# Nanobody mutations against a 4-fold beta flower protein

Our target was the 4-fold beta flower protein from the Burkholderia cepacia complex.

Target sequence: MLALYQKNGAVYAWLDETSGRILDLRGKNLAFVDGDSVYGWNGRHIGWWQDGHIRDQNGAVAMFTDAASNLGVVAPVKAVRPVQPIKSIAPIRPVKSVKPIRPVRQLSWAAKMPF

Starting nanobody: QVQLVESGGGLVQPGGSLRLSCAASGSDFRRANMGWYRQAPGKQRELVAHISRLGTIKYADSVKGRFTISRDNAKNTVYLQMNSLKPEDTAVYYCNEERALDGDRYYDTDEIYTSWGQGTQVTVSS

Co-folded model of the target and the binder:
């Protein structure tokens, strides 16, 4: 799985690129990626995936991967990756909410994690 | 039924270039991971380049800086631009598709469906 780093450089979550699932450090389901969008398991649109990173609904950077580009912020020193967890069983995919208008990209870190 | 059709192979001199294409049909291409693999005679099939459904790219060390993978989701096509070709690049090149079975449904997304093209020959010689 691909590590999702937060502003302080610690791994916040894991991204399974085959399923699009985002999992916490214990392997519990947090969210999922579908195309350019991030959804909660309640179907709510909660963020954006682009250029190897996740932005919040304001267009600010929430998390980034090793493949990230176009962050517009200074990336931290990455912490040592924890051991990847055993993935929990995939939840039933919800009906997704209507996708909002993509925000203008911000040159800032998100004030809080979108999930 | 997924179908993968490679094109663009051929004979080229060392230092030359080729662009491979793989057209996919019968699948939701936007949710598929795509890859190029190659197999030379007497060798095991090896990964050349991989591009995930999320746009994340990985290369074999032997091709970094010379090969570029890209995808066009509007055309359901993955490309491999091969520059500075060497005789050791001679192989049959295979397009590969990986996707989770029914990724938008309640099925287990850890089940992976894999499809292969029939391959295209690339020969690099004087």
């Amino acid at each position: 799985m691909l590590a999702l780093y937060q502003k302080n450089g610690a791994v916040y979550a894991w991204l399974d690129e085959t399923s699009g699932r985002i999992l916490d450090l214990r392997g519990k389901n947090l969210a999922f990626v579908d195309g350019d969008s991030v959804y909660g398991w309640n179907g709510r649109h909660i963020g954006w995936w682009q250029d190897g990173h996740i932005r919040d609904q304001n267009g600010a950077v929430a998390m980034f991967t090793d493949a990230a580009s176009n962050l517009g912020v200074v990336a931290p020193v990455k912490a040592v990756r924890p051991v990847q967890p055993i993935k929990s069983i995939a939840p039933i995919r919800p009906v997704k909410s209507v996708k909002p208008i993509r925000p203008v990209r911000q040159l800032s870190w998100a004030a809080k994690m979108p999930f | 039924q997924v179908q993968l059709v490679e094109s663009g192979g051929g004979l080229v001199q060392p230092g030359g270039s080729l662009r491979l294409s793989c057209a996919a049909s019968g699948s939701d291409f936007r949710r598929a991971n795509m890859g190029w693999y190659r197999q030379a005679p007497g060798k095991q099939r090896e990964l050349v380049a991989h591009i995930s459904r999320l746009g994340t790219i990985k290369y074999a060390d032997s091709v970094k800086g010379r090969f570029t993978i890209s995808r066009d989701n509007a055309k359901n096509t993955v490309y491999l631009q091969m520059n500075s070709l060497k005789p050791e690049d001679t192989a049959v090149y295979y397009c590969n598709e990986e996707r989770a079975l029914d990724g938008d449904r309640y099925y287990d997304t850890d089940e992976i469906y894999t499809s292969w093209g029939q391959g295209t020959q690339v020969t690099v010689s004087s």

Every structure and binding effect described here was computed, and none was measured.

## Round 1: N to I at position 33

We began in the nanobody's CDR1, numbering sequentially along each chain, with N to I at position 33. The asparagine only grazed the target's E17 and T18.

The predicted effect was negative, so the starting design remained our baseline. The mutant could not be placed on the target with confidence. Isoleucine is branched and nonpolar, which may be a poor match for these polar neighbors.

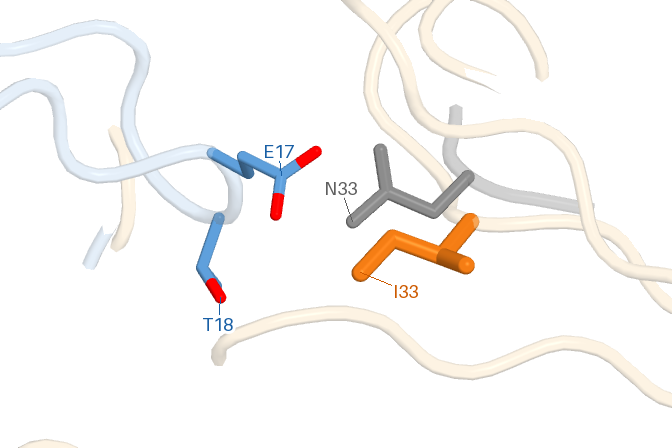
N to I at position 33 near the target's E17 and T18, with the old side chain in gray, the new one in orange and target residues in blue. In every panel, a dashed line is a polar contact in that particular model; only those that persist from model to model count as bonds in the text.

## Round 2: Y to P at position 106

Over in CDR3, we tried Y to P at position 106, where the tyrosine brushed the target's R93.

Predicted binding was essentially unchanged, and we kept the tyrosine. Proline made no lasting contact with the target, but in this pose there had apparently been little to lose.

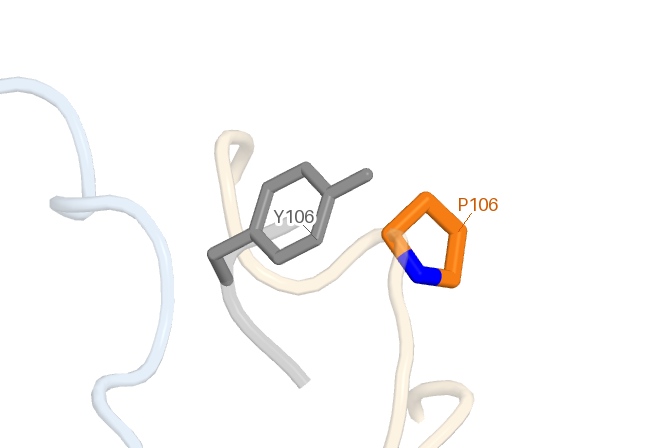
Y to P at position 106, with the old binder laid onto the new pose and no target residue close enough to draw.

## Round 3: S to H at position 52

Next came S to H at position 52, in CDR2. This serine sat against the target's E17 and hydrogen-bonded to it.

Predicted binding was weaker, and serine stayed. No reliable pose emerged for the mutant. Histidine can form hydrogen bonds too, but its ring probably needed more room than this spot offered.

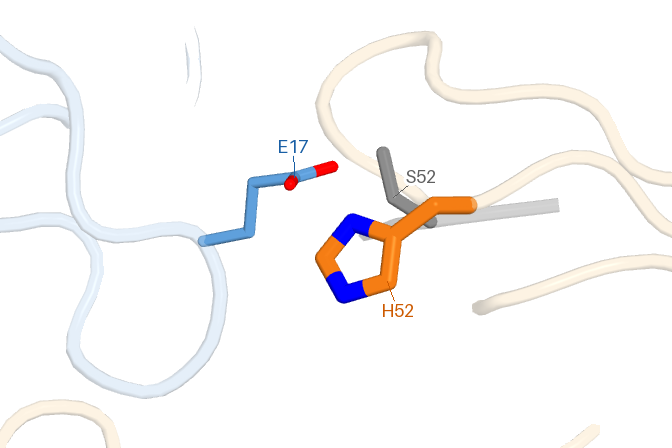
S to H at position 52, beside the target's E17.

## Round 4: I to V at position 112

Back in CDR3, the mutation was I to V at position 112. The isoleucine rested on the target's T18.

The predicted effect was roughly neutral, leaving the baseline as it was. Valine is similar but one carbon shorter, so that seems reasonable, although the mutant's pose was too uncertain to tell us whether the contact survived.

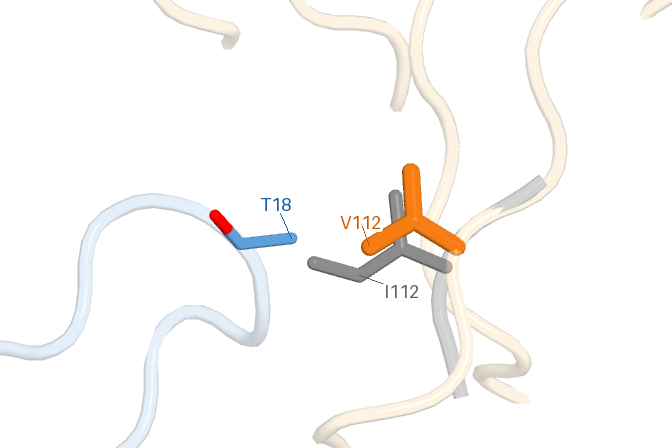
I to V at position 112, beside the target's T18.

## Round 5: R to Y at position 31

Now consider R to Y at position 31, in CDR1. The arginine formed a salt bridge with the target's D34, while lying near the target's positively charged K96.

The predicted effect was positive, and this became the baseline. Tyrosine hydrogen-bonded to D34 and packed against it. It plausibly helped by keeping a polar partner for D34 while removing the repulsion from K96. Elsewhere, the binder's T56 shifted its packing from the target's E17 to A67.

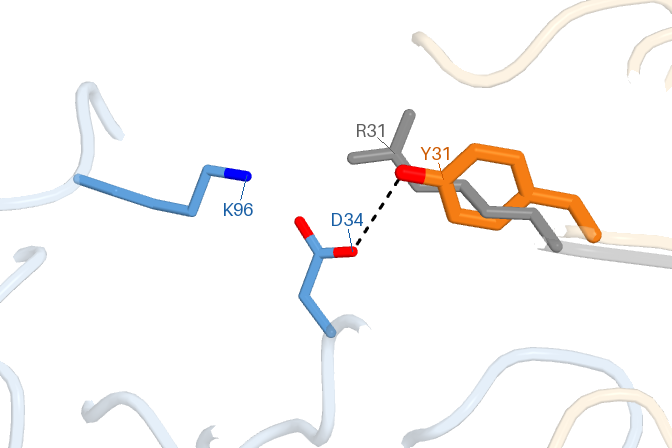
R to Y at position 31, with the target's D34 and K96.

## Round 6: T to V at position 56

We then made T to V at position 56, in CDR2. The threonine hydrogen-bonded to the target's E17 and leaned on A67.

Predicted binding grew stronger, and valine joined Y31 in the baseline. The hydrogen bond was gone, but the side chain now nestled against the target's L2, E17, W49 and A67. Valine has nearly threonine's shape, with a methyl replacing the hydroxyl, and this largely hydrophobic patch seemed to prefer the methyl.

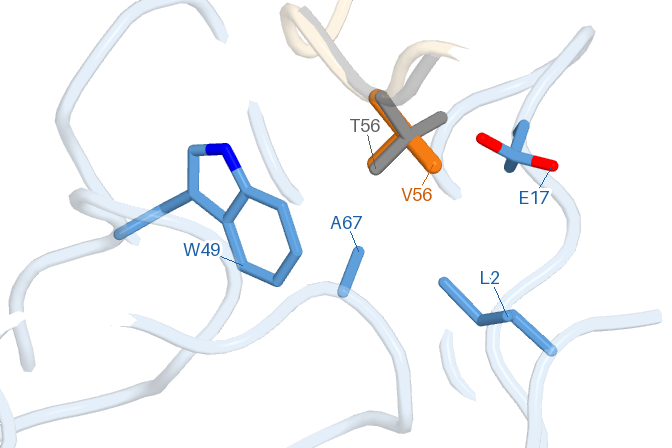
T to V at position 56, among the target's L2, E17, W49 and A67.

## Round 7: V to E at position 56

At the same site, we tried V to E at position 56, replacing the valine that lay against the target's L2, E17, W49 and A67.

Here the predicted effect was strongly negative, so we retained valine. The mutant had no dependable pose. Glutamate would bring a longer, charged side chain into a greasy patch, next to the like charge of E17, and both features were probably costly.

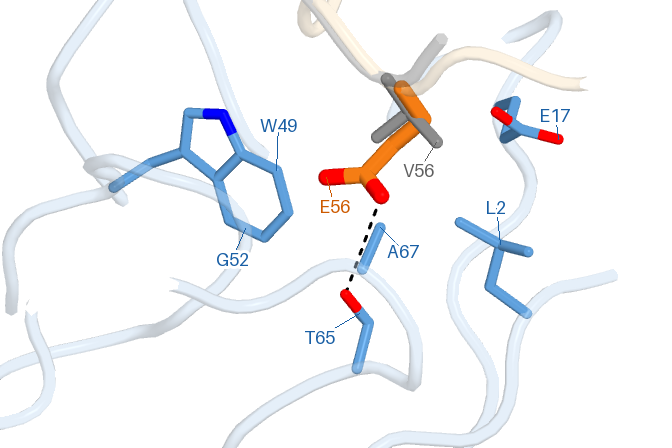
V to E at position 56, with the target's L2, E17, W49, G52, T65 and A67.

## Round 8: S to N at position 52

We returned to the serine that touched and hydrogen-bonded to the target's E17, with S to N at position 52.

Predicted binding was much weaker, and the mutation was dropped. Asparagine still hydrogen-bonded to E17, but it no longer packed there, and neither did the binder's R53 or V56. The binder's N33 also lost a hydrogen bond that it made to the target's T18 in the baseline. Together with histidine, this suggested that larger side chains here disrupt the surrounding fit.

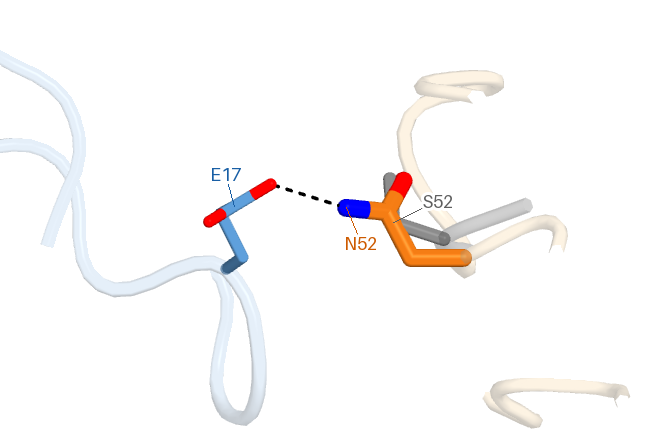
S to N at position 52, beside the target's E17.

## Round 9: V to F at position 56

With V to F at position 56, an aromatic ring replaced the valine contacting the target's L2, E17, W49 and A67.

The result was a large negative predicted effect, and valine stayed. The mutant's placement was uncertain. Hydrophobicity alone was apparently not enough: the patch seemed to accommodate threonine and valine, but nothing as large as glutamate or phenylalanine.

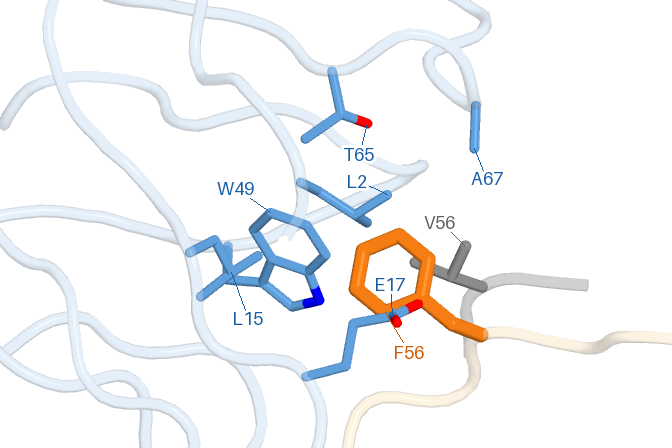
V to F at position 56, with the target's L2, L15, E17, W49, T65 and A67.

## Round 10: R to N at position 53

Also in CDR2 was R to N at position 53. The arginine lay against the target's E17 and hydrogen-bonded to the backbone of T18 and S19, with the like charge of the target's R93 nearby.

The predicted effect was negative, and we kept arginine. Asparagine bonded to the backbone of E17 and T18, but lost the S19 bond and the packing on E17. Arginine's reach was probably worth more than relief from the nearby charge.

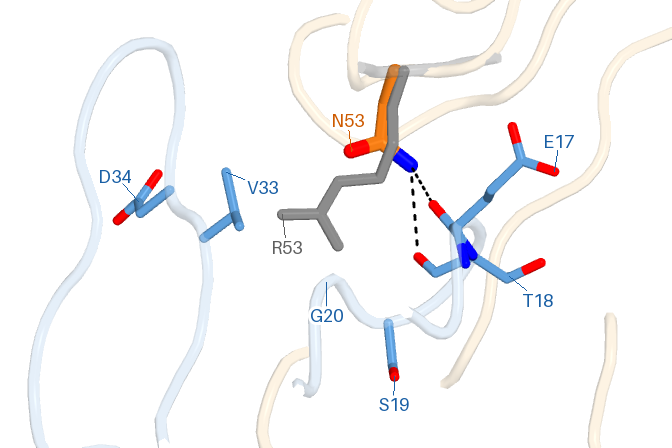
R to N at position 53, with the target's E17, T18, S19, G20, V33 and D34.

## Round 11: L to V at position 54

One residue along, we made L to V at position 54. The leucine packed among the target's L15, E17, V33 and W49, and made a backbone hydrogen bond with W49.

Predicted binding became far weaker, so the baseline held. We had no trustworthy pose to inspect. Valine is shorter and branches closer to the backbone, so it likely could not fill the space leucine occupied.

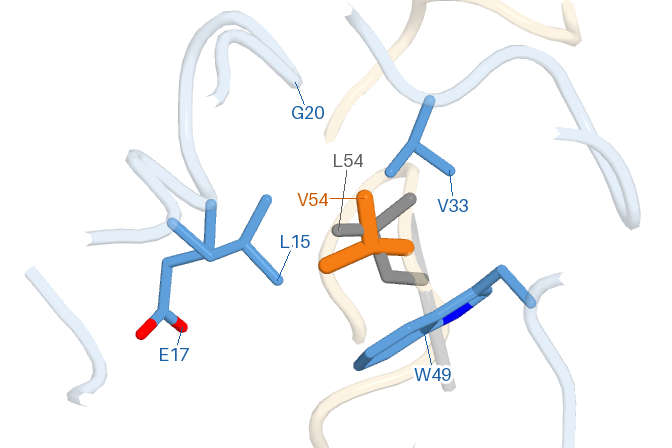
L to V at position 54, with the target's L15, E17, G20, V33 and W49.

## Round 12: R to V at position 53

Then came R to V at position 53, again replacing the arginine that touched the target's E17 and bonded to the backbone of T18 and S19.

The predicted effect was sharply negative, and arginine remained. The binding pose was unresolved. Valine's side chain cannot form hydrogen bonds, which may explain why it cost more than asparagine, which preserved some backbone bonding.

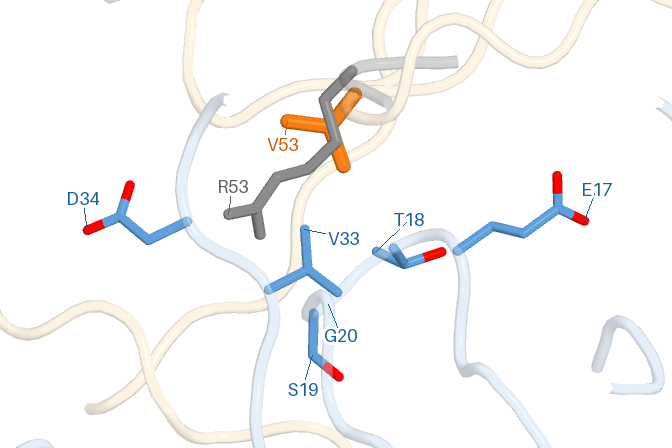
R to V at position 53, with the target's E17, T18, S19, G20, V33 and D34.

## Round 13: A to N at position 100

In CDR3, we tried A to N at position 100, where alanine sat against the target's T18.

Predicted binding came out weaker, so alanine was retained. Asparagine only skimmed T18 and S19. Meanwhile, the binder's N33 lost its hydrogen bond to T18, and V56 lost contact with the target's W49. The larger, polar side chain may have prevented a close approach.

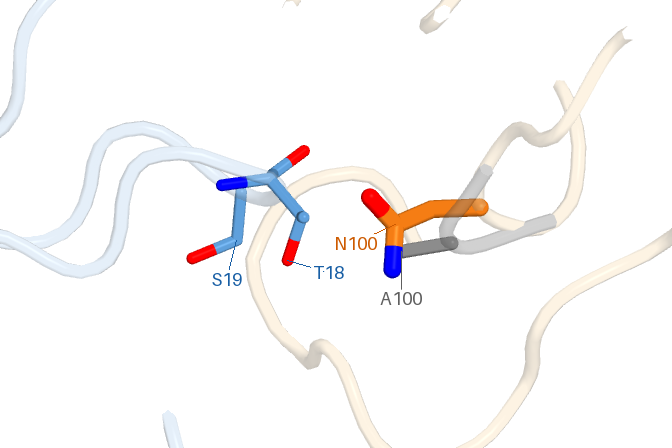
A to N at position 100, near the target's T18 and S19.

## Round 14: T to K at position 109

Further along CDR3 was T to K at position 109. This threonine had no persistent contact with the target.

The predicted effect was strongly positive, and K109 entered the baseline. Lysine made no persistent contact either, but the pose shifted. The binder's A100 gained packing on the target's S19, and its D104 formed a salt bridge with R93, though it also approached the like charge of D34. The binder's R53 gave up its packing on E17 and its bond to the T18 backbone. The benefit was presumably indirect, since lysine's own contacts did not explain it.

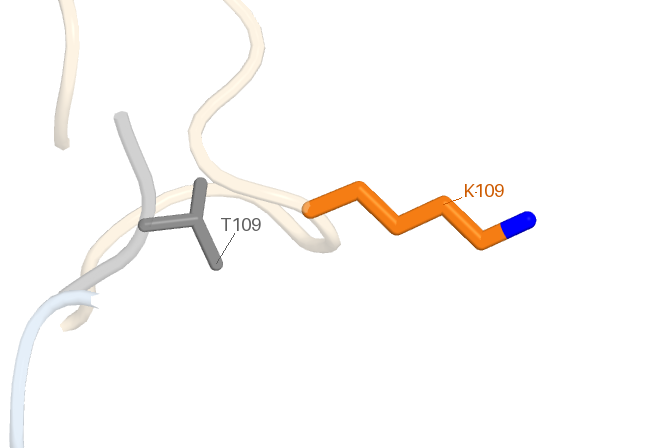
T to K at position 109, with the old binder laid onto the new pose and no target residue close enough to draw.

## Round 15: Y to I at position 31

We revisited CDR1 with Y to I at position 31. The tyrosine packed against the target's D34 and hydrogen-bonded to it.

Predicted binding was much weaker, and tyrosine stayed. Isoleucine made no stable contact, and the pose moved. The binder's R53 regained its contacts with E17 and the T18 backbone but lost a bond to the target's V33 backbone, while N33 and A100 lost their holds on T18. Isoleucine is uncharged like tyrosine, so avoiding repulsion from K96 was apparently insufficient without a side chain that could engage D34.

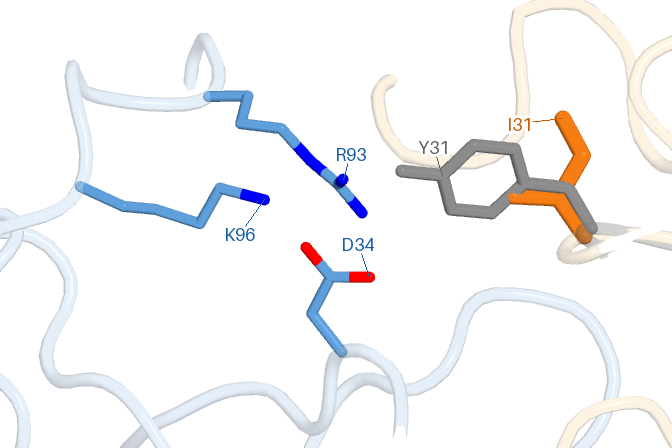
Y to I at position 31, with the target's D34, R93 and K96.

## The resulting design

The best design combined R to Y at position 31, T to V at position 56 and T to K at position 109. Its predicted binding was far stronger than at the start, and its interface was modelled with confidence.

Final nanobody: QVQLVESGGGLVQPGGSLRLSCAASGSDFRYANMGWYRQAPGKQRELVAHISRLGVIKYADSVKGRFTISRDNAKNTVYLQMNSLKPEDTAVYYCNEERALDGDRYYDKDEIYTSWGQGTQVTVSS

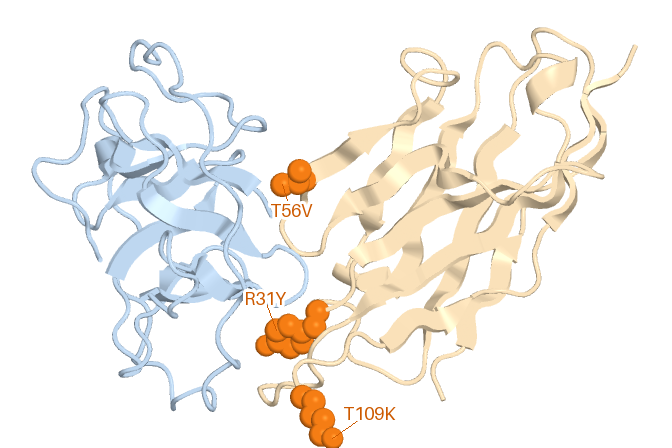
The whole final complex, with the target in pale blue, the binder in pale orange and the side chains that differ from the start as orange spheres.

## What this target wants from a binder

The predictions favored a closely fitted CDR2: a small serine at 52 to bond with the target's E17, and a long arginine at 53 to reach the backbone of S19 and V33. They favored leucine at 54 and a compact valine at 56 for the hydrophobic surface around the target's W49.

In CDR1, the preferred residues were tyrosine at 31, engaging the target's D34 without a positive charge near K96, and asparagine at 33, bonding to T18.

In CDR3, the predictions favored a small alanine at 100 and, for unclear reasons, lysine at 109. The final model also paired the binder's D104 with the target's R93 and K96, and its D110 with R21, though neither aspartate was mutated. The binder's Y106 packed broadly against the target's S19, R21, W41, A90 and R93, so its earlier tolerance of proline may no longer apply.

The changes to avoid, by these predictions, were extra bulk at 52, 56 or 100, a negative charge at 56, shorter side chains at 53 or 54, and aliphatic replacements at 31, 33 or 53.